# A helical minibinder for an OmpR/PhoB-type domain

The starting design is a 67-residue minibinder of three helices, the third of which lies across the strands and neighbouring loops of its target, an OmpR/PhoB-type domain-containing protein from Ktedonobacterales.

Target sequence: MIVSYEDVAQSRPQKHSVSVIGIRWNAKRRTIVIGDRTVTLTPTEYHLLCSLQYGVPITYTDLVRTVYNCALDEKVRIMLDKHIDRIRGKIRGSGIYVYCVLTYGYLLFDELLPEEEG

Starting binder: NEEEERELYDMGPPGGGSIAEQIRRVKKFIRRLKRRLRRTSRPRRRRLLQIMLRFAERSLRELEAQQ

Folding the sequences together gives this model.
């Protein structure tokens, strides 16, 4: 069966099987959509959140290397933590959140994934 | 669950410290995660705690290898 492009665009299409997090990404505007909520991110915030999009913990070292293109040190770690706090403030209450895995790194987790909750 | 969220937030990213201090902190974190898992029945919350536990334990092994 072939699904037309128009049907996908007009319906509530399911995300591709590789999508772990219920976020719709717009790289051009650096915005994300969670449910009906649109959030505008800075370039650094967008890049950082994209690095976490697969729902697995990413080390502090890897986040810093990927987003800041440098080695992890105390000053850069503080900068990373500040950017995470800004993201947390922008997505608070959405059902998606960034958690710290102590001494390891950060994890983006989606409580909006399907299951029955009372 | 406000208590659980507050506890996870409070154990956020503390700065450096010695390897021994980091080991003590992550061991405490692991114990708290295990306790929460025993009290938590919601599947999504359990999955979050299980992911965090798996990687915290990995971090502990790596820290212990550095001693």
């Amino acid at each position: 069966m072939i699904v037309s492009y128009e049907d996908v665009a007009q319906s509530r299409p399911q995300k591709h099987s590789v999508s772990v997090i219920g976020i719709r990404w717009n790289a051009k505007r650096r915005t994300i959509v969670i449910g009906d909520r649109t959030v505008t991110l800075t370039p650094t915030e967008y890049h950082l959140l994209c690095s976490l999009q697969y729902g697995v913990p990413i080390t502090y070292t890897d986040l810093v290397r990927t987003v800041y293109n440098c080695a992890l040190d105390e000053k850069v770690r503080i900068m990373l933590d500040k950017h995470i706090d800004r993201i947390r403030g922008k997505i608070r209450g959405s059902g998606i959140y960034v958690y710290c895995v102590l001494t390891y790194g950060y994890l983006l987790f989606d409580e909006l994934l399907p299951e029955e909750e009372g | 669950n406000e208590e659980e969220e507050r506890e996870l937030y409070d154990m956020g990213p503390p700065g450096g410290g010695s390897i021994a201090e980091q080991i003590r902190r992550v061991k405490k974190f692991i114990r708290r995660l295990k306790r929460r898992l025993r009290r938590t029945s919601r599947p999504r919350r359990r999955r979050l705690l299980q992911i965090m536990l798996r990687f915290a334990e990995r971090s502990l092994r790596e820290l212990e290898a550095q001693q």

Along that helix, the binder's Leu48, Ile51, Met52 and Phe55 cover a patch formed by the target's Pro57, Tyr99, Val101, Tyr104, Leu107 and Phe109. At one end, binder Arg44 and Arg45 meet the target's acidic tail; at the other, binder Ser59 hydrogen-bonds to target Thr103. The binder's Leu8, Pro14 and Phe29 add peripheral packing.

All structures and binding changes here are computed, with none measured by experiment.

## Phenylalanine in place of Leu48

The predicted status of this candidate is affinity greatly diminished versus the starting design, which remains the running best. Leucine, in the third helix, rests on the target's Tyr99 and Phe109. Phenylalanine keeps both and adds target Leu107, so the contacts alone do not explain the drop. A broad, rigid ring may fit this space less comfortably than leucine.

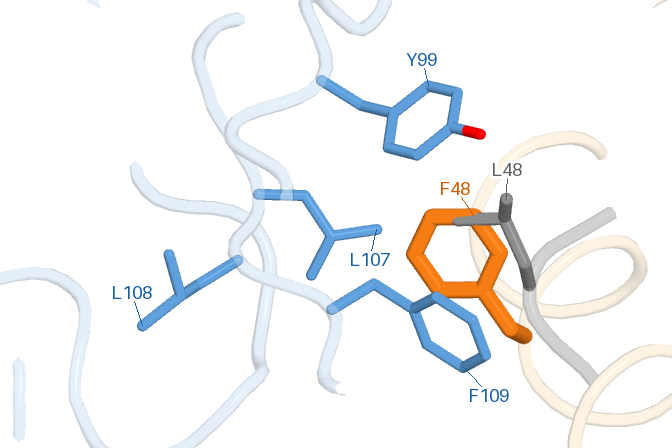
Phenylalanine in place of Leu48 by target Tyr99, Leu107 and Phe109, with the old side chain gray, the new one orange and target residues blue. In every panel, a dashed line is a polar contact in that particular model; a bond that most other predictions lack is treated as absent in the text.

## Isoleucine in place of Met52

When introduced into this binder, isoleucine at 52 improves predicted binding. Methionine reaches from the third helix to the target's Tyr99 and Val101, whereas isoleucine touches only Val101. Elsewhere, binder Leu8 gains a backbone hydrogen bond with target Cys100, and binder Met11 engages target Arg77 and Cys100. The shorter side chain may let that part of the binder settle closer. This candidate becomes the running best.

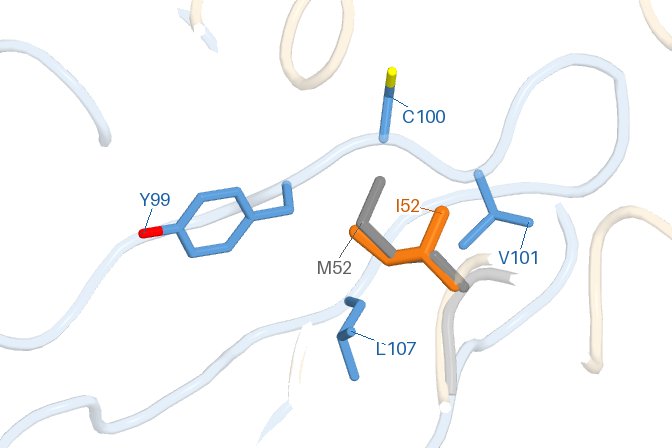
Isoleucine in place of Met52, with target Tyr99, Cys100, Val101 and Leu107.

## Tyrosine in place of Pro43

What happens to modelled binding with tyrosine at 43 is that it goes down. Either residue lies against the target's Glu115, but the distant binder Met11 and Gly12 lose contacts with target Cys100, Tyr106 and Arg77. Proline suits the start of a helix, so replacing it here may subtly reposition the binder. Pro43 stays.

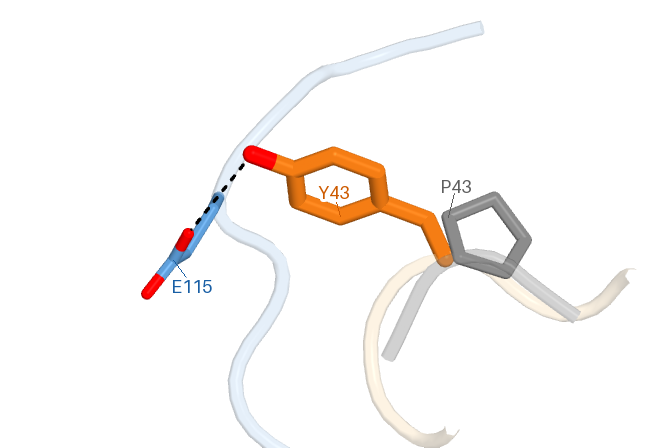
Tyrosine in place of Pro43, beside target Glu115.

## Serine in place of Pro14, tyrosine in place of Phe29, tyrosine in place of Pro43 and lysine in place of Ile52

These mutations together are expected to lower affinity for the target. In the binder's first loop, Pro14 sits against target Arg77 and Ile78, while serine only brushes Arg77. The two tyrosines keep their predecessors' partners. Lys52 moves from target Val101 to Tyr99, bringing a charge to a largely nonpolar patch, and binder Leu8 loses its backbone bond to target Cys100. Tyr43 is already unfavourable alone, but the others' shares are unknown. None is kept.

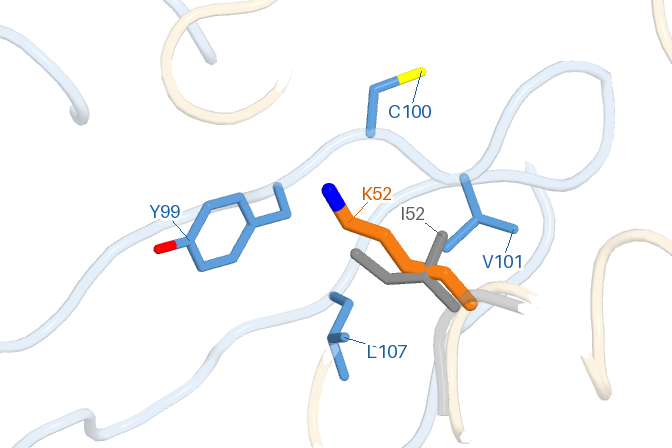
Lysine in place of Ile52, with target Tyr99, Cys100, Val101 and Leu107.

## Glycine in place of Leu48

In the glycine variant, predicted recognition of the target is poorer than in the running best. Without a side chain, position 48 leaves the target's Tyr99 and hardly reaches Phe109. Binder Ile52 picks up Tyr99, apparently without making up the difference. Glycine probably leaves a gap and also loosens the helix, and Leu48 is retained.

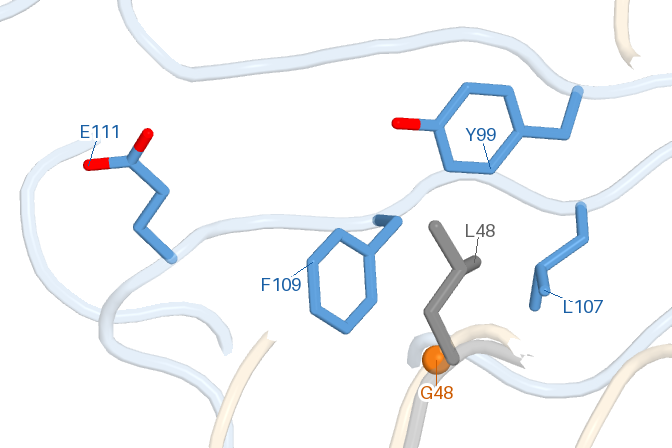
Glycine in place of Leu48, with target Tyr99, Leu107, Phe109 and Glu111.

## Glutamate in place of Leu8, leucine in place of Asp10, phenylalanine in place of Met11 and leucine in place of Ala56

On this prediction, the combination would make binding much weaker. Glu8, in the first helix, gives up leucine's packing on target Tyr99 and its backbone bond with Cys100. Met11 nestles among target residues including Tyr60, Cys100 and Tyr106, whereas phenylalanine only grazes Arg88 and Cys100. Binder Leu10 gains a backbone bond to target Arg88, and binder Leu56 reaches target Val101 and Leu102. The losses around the first helix and loop plausibly outweigh these gains, and the set is dropped.

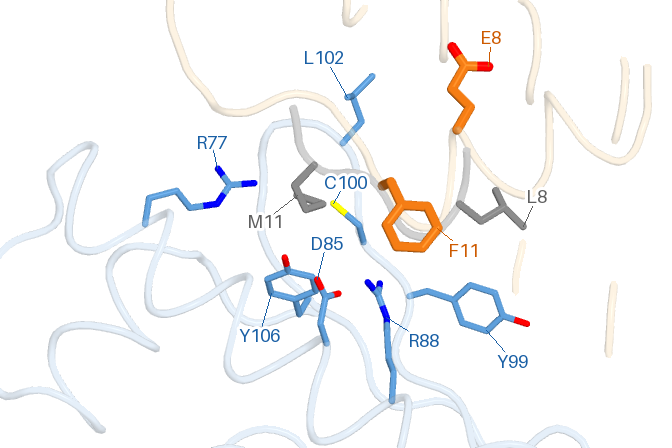
Phenylalanine in place of Met11 and glutamate in place of Leu8, near target Arg77, Arg88, Tyr99 and Cys100.

## Phenylalanine in place of Tyr9, leucine in place of Phe29, proline in place of Arg44 and methionine in place of Leu48

The computed status of this set is affinity sharply diminished versus the running best, which stands. The candidate has no reliable placement, so only the old contacts can be described. Binder Tyr9 lies against target Arg88, Tyr97 and Tyr99, and binder Phe29 against target Leu102. Arg44 packs on target Phe109 and hydrogen-bonds to the backbone of target Asp110 and Leu113. Proline cannot supply those bonds, making it a reasonable suspect, though the central Leu48 changes too.

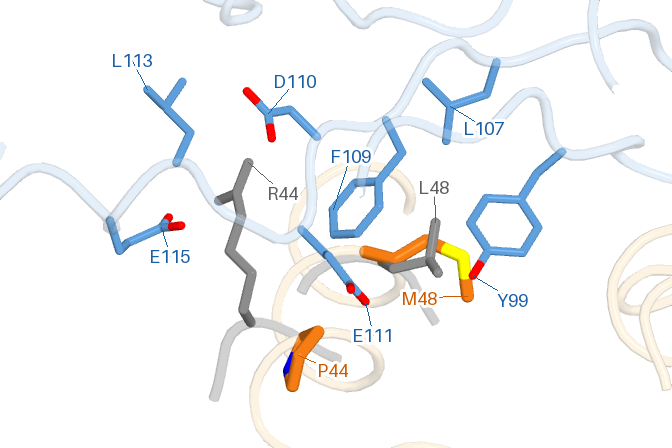
Proline in place of Arg44 and methionine in place of Leu48, near target Tyr99, Phe109, Asp110 and Leu113.

## Aspartate in place of Pro13, proline in place of Gly15, leucine in place of Arg25 and threonine in place of Val26

When introduced together, these mutations improve predicted binding to the target. Pro13 and Gly15, in the first loop, make only glancing contact. Asp13 now forms a salt bridge with target Arg77 and hydrogen-bonds to target Tyr60 and the Thr103 backbone, while Pro15 rests on target Glu74, Arg77 and Ile78. In the second helix, Thr26 offers target Thr103 a hydroxyl that valine lacks; Leu25, like arginine, only skims target Leu102.

The first helix also shifts: binder Tyr9 takes over the backbone bond with target Cys100 from Leu8, and binder Asp10 engages target Arg88. Charge pairing and a stiffer loop are plausible reasons for the gain, although no mutation can be credited alone. All four join Ile52 in the running best.

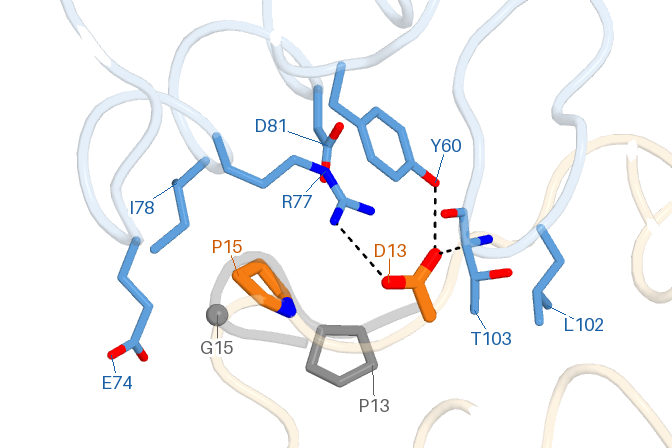
Aspartate in place of Pro13 and proline in place of Gly15, near target Tyr60, Glu74, Arg77 and Ile78, with the old binder superposed on the new pose.

## Asparagine in place of Arg45

With asparagine at 45, modelled binding goes down. Arginine, early in the third helix, forms a salt bridge with the target's Glu111; the shorter, neutral asparagine finds no lasting partner. Binder Tyr9 and Asp10 also lose backbone bonds to target Cys100 and Arg88. A positive charge appears useful beside the acidic tail, and Arg45 stays.

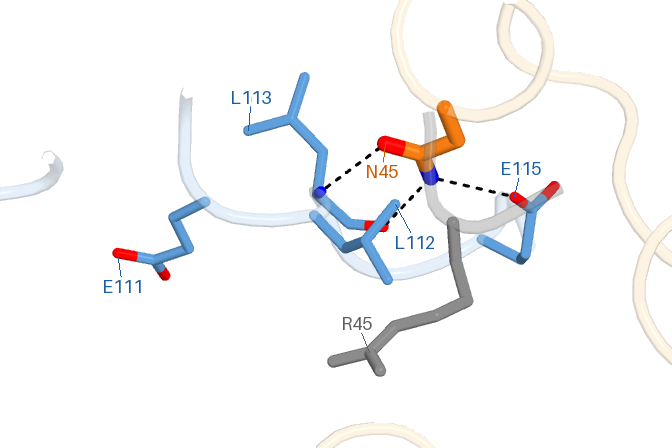
Asparagine in place of Arg45, with target Glu111, Leu112, Leu113 and Glu115.

## Tryptophan in place of Phe55

Tryptophan at 55 in the binder is expected to lower affinity. Both rings lie against the target's Pro57 and Tyr104, so the local contacts give no explanation. Farther away, binder Asp10 leaves target Arg88, and binder Glu5 comes near the like-charged target Glu111. The larger ring may nudge the whole binder out of position. Phe55 is kept.

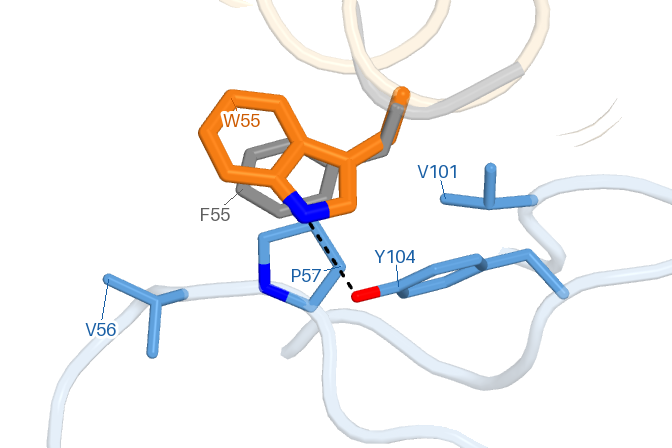
Tryptophan in place of Phe55, with target Val56, Pro57, Val101 and Tyr104.

## Asparagine in place of Asp10, asparagine in place of Asp13, tyrosine in place of Leu48 and glutamine in place of Ser59

In this variant, predicted recognition is far poorer than in the running best, and no dependable pose emerges. The asparagines remove negative charges beside the target's Arg88 and Arg77. Tyrosine puts a ring at 48, where phenylalanine fares badly, and glutamine replaces the small serine that bonds to target Thr103. Any of these could contribute, and none is carried forward.

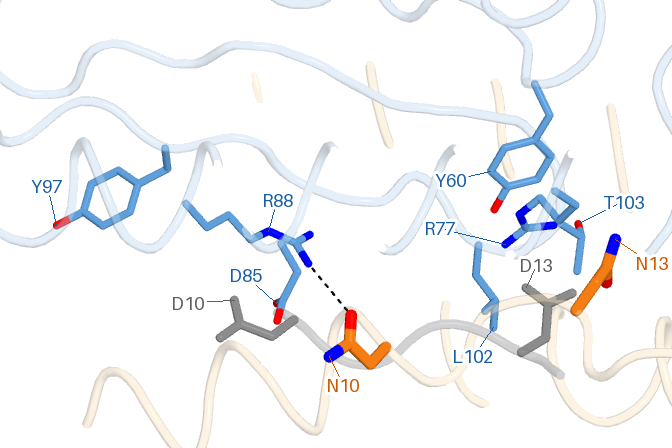
Asparagines in place of Asp13 and Asp10, near target Tyr60, Arg77, Arg88 and Tyr97.

## Glutamine in place of Pro43, lysine in place of Arg44, glutamine in place of Leu48 and asparagine in place of Phe55

On this prediction, these mutations would make binding far weaker, with the binder's position left uncertain. Polar amides replace Leu48 and Phe55, which cover the target's Tyr99, Phe109, Pro57 and Tyr104. Lysine retains the charge with which Arg44 pairs with target Glu115 but has fewer hydrogen-bond donors, and Pro43 has little contact to lose. Lost nonpolar packing is the likeliest cause. The running best is unchanged.

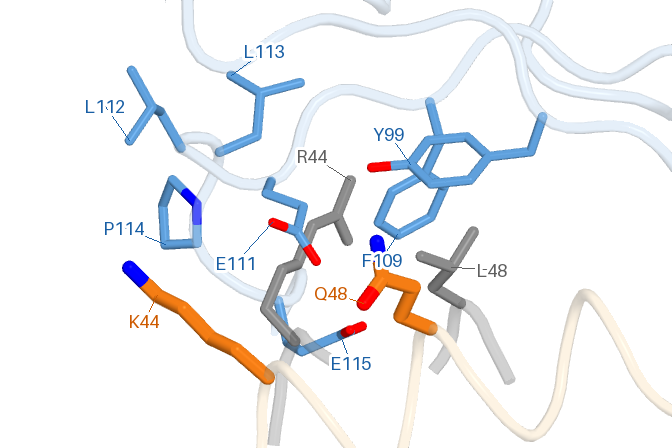
Lysine in place of Arg44 and glutamine in place of Leu48, near target Tyr99, Phe109 and Glu115, with the variant superposed on the earlier pose.

## Glutamine in place of Asp10, methionine in place of Leu48, methionine in place of Ile52 and glutamate in place of Phe55

The predicted status of this candidate is affinity greatly diminished versus the running best. Gln10 loses aspartate's hydrogen bonds to the target's Arg88 and Tyr97. Both methionines extend to target Leu107, and Glu55 keeps phenylalanine's partners while hydrogen-bonding to target Tyr104. However, binder Arg44 loses its salt bridge with target Glu115. The added contacts may not repay placing a charge on a nonpolar surface and undoing Ile52. The set is discarded.

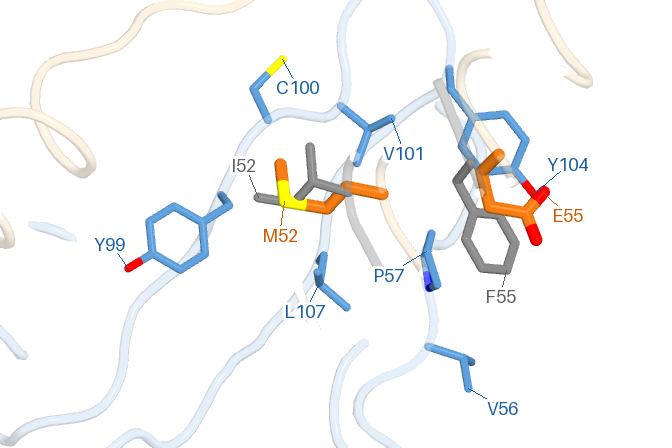
Glutamate in place of Phe55 and methionine in place of Ile52, near target Pro57, Val101, Tyr104 and Leu107.

## Glutamate in place of Leu48

When introduced into this binder, glutamate at 48 severely impairs predicted binding, and no credible pose is found. Occupying leucine's place against the target's Tyr99 and Phe109 would mean shielding a carboxylate from water, not far from the acidic target Glu111. That is probably too costly, and Leu48 remains.

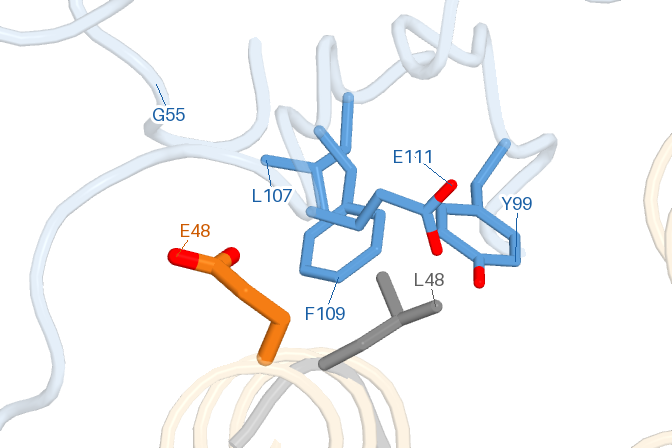
Glutamate in place of Leu48, near target Tyr99, Leu107, Phe109 and Glu111.

## Glutamine in place of Pro15

What happens to computed binding with glutamine at 15 is that it falls. Proline fits against Glu74, Arg77 and Ile78 on a target helix, while glutamine keeps only Arg77. The backbone bonds of binder Tyr9 and Asp10 to target Cys100 and Arg88 also disappear. This suggests that proline both packs and shapes the loop, and it stays.

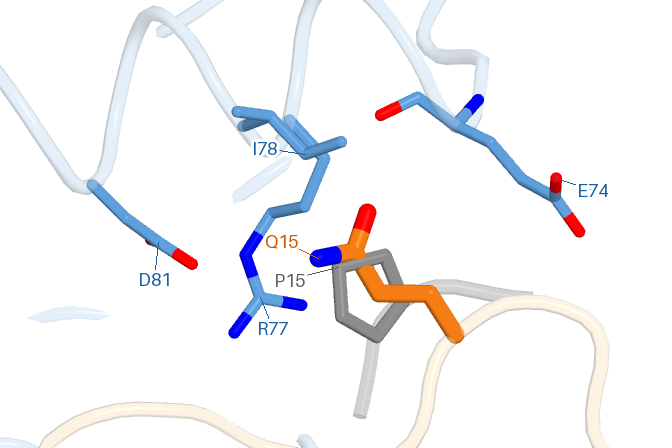
Glutamine in place of Pro15, with target Glu74, Arg77, Ile78 and Asp81.

## Tyrosine in place of Asp10, lysine in place of Asp13, glycine in place of Pro15 and asparagine in place of Arg42

This combination is expected to lower affinity steeply. The binder adopts a different pose, in which Tyr10 and Gly15 have no steady partners. Lys13 pairs with target Asp85 instead of Arg77, and loop residue Asn42 bonds to target Glu116, where arginine only brushes Glu111. Reversing the charge at 13 while freeing the loop may dislodge this side of the interface. None of these mutations is kept.

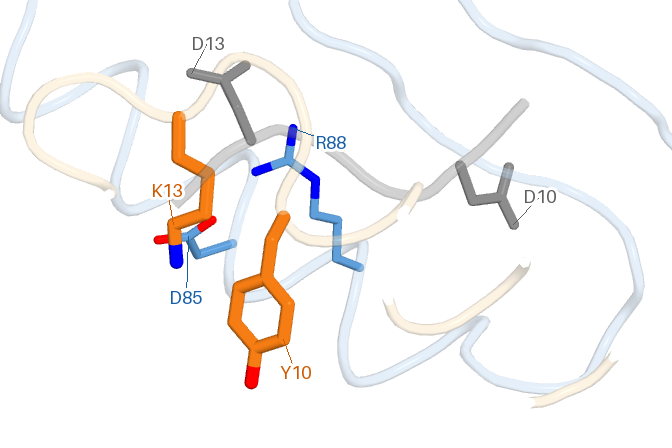
Lysine in place of Asp13 and tyrosine in place of Asp10, with target Asp85 and Arg88 and the old binder superposed on the new pose.

## The resulting design

The best design overall carries Asp13, Pro15, Leu25, Thr26 and Ile52. It is predicted to bind far better than the starting design, with a confidently modelled interface.

Final binder: NEEEERELYDMGDPPGGSIAEQIRLTKKFIRRLKRRLRRTSRPRRRRLLQIILRFAERSLRELEAQQ

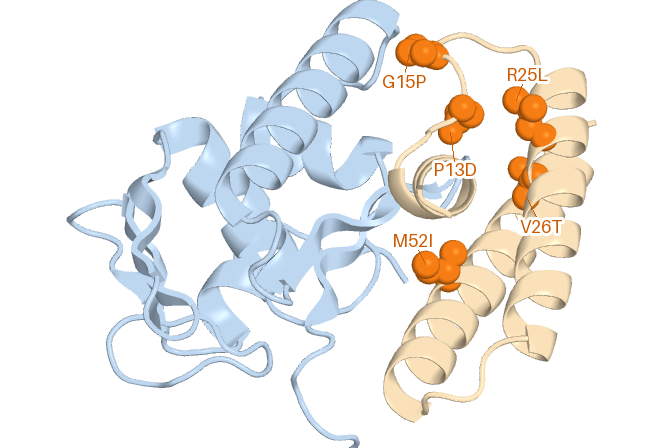
The final complex, with the target pale blue, the binder pale orange and side chains that differ from the start as orange spheres.

## What this target wants from a binder

The predictions favor well-fitted nonpolar side chains along the third helix: leucine at 48 against target Tyr99 and Phe109, isoleucine at 52 on target Val101, and phenylalanine at 55 against target Pro57 and Tyr104. Binder Ile51 belongs to this face but is untested.

Around that core, they favor complementary charge, with binder Arg44 and Arg45 facing the acidic tail and binder Asp10 and Asp13 facing target Arg88 and Arg77. Prolines are preferred at 15 and 43, and the hydroxyls of binder Thr26 and Ser59 bond to target Thr103. Of these, only Pro15, Pro43 and Arg45 are tested singly.

The changes to avoid, on these predictions, are a ring, a gap or a negative charge at 48, a larger ring at 55, and loss of the flanking charges. Touching more target residues does not by itself improve predicted binding.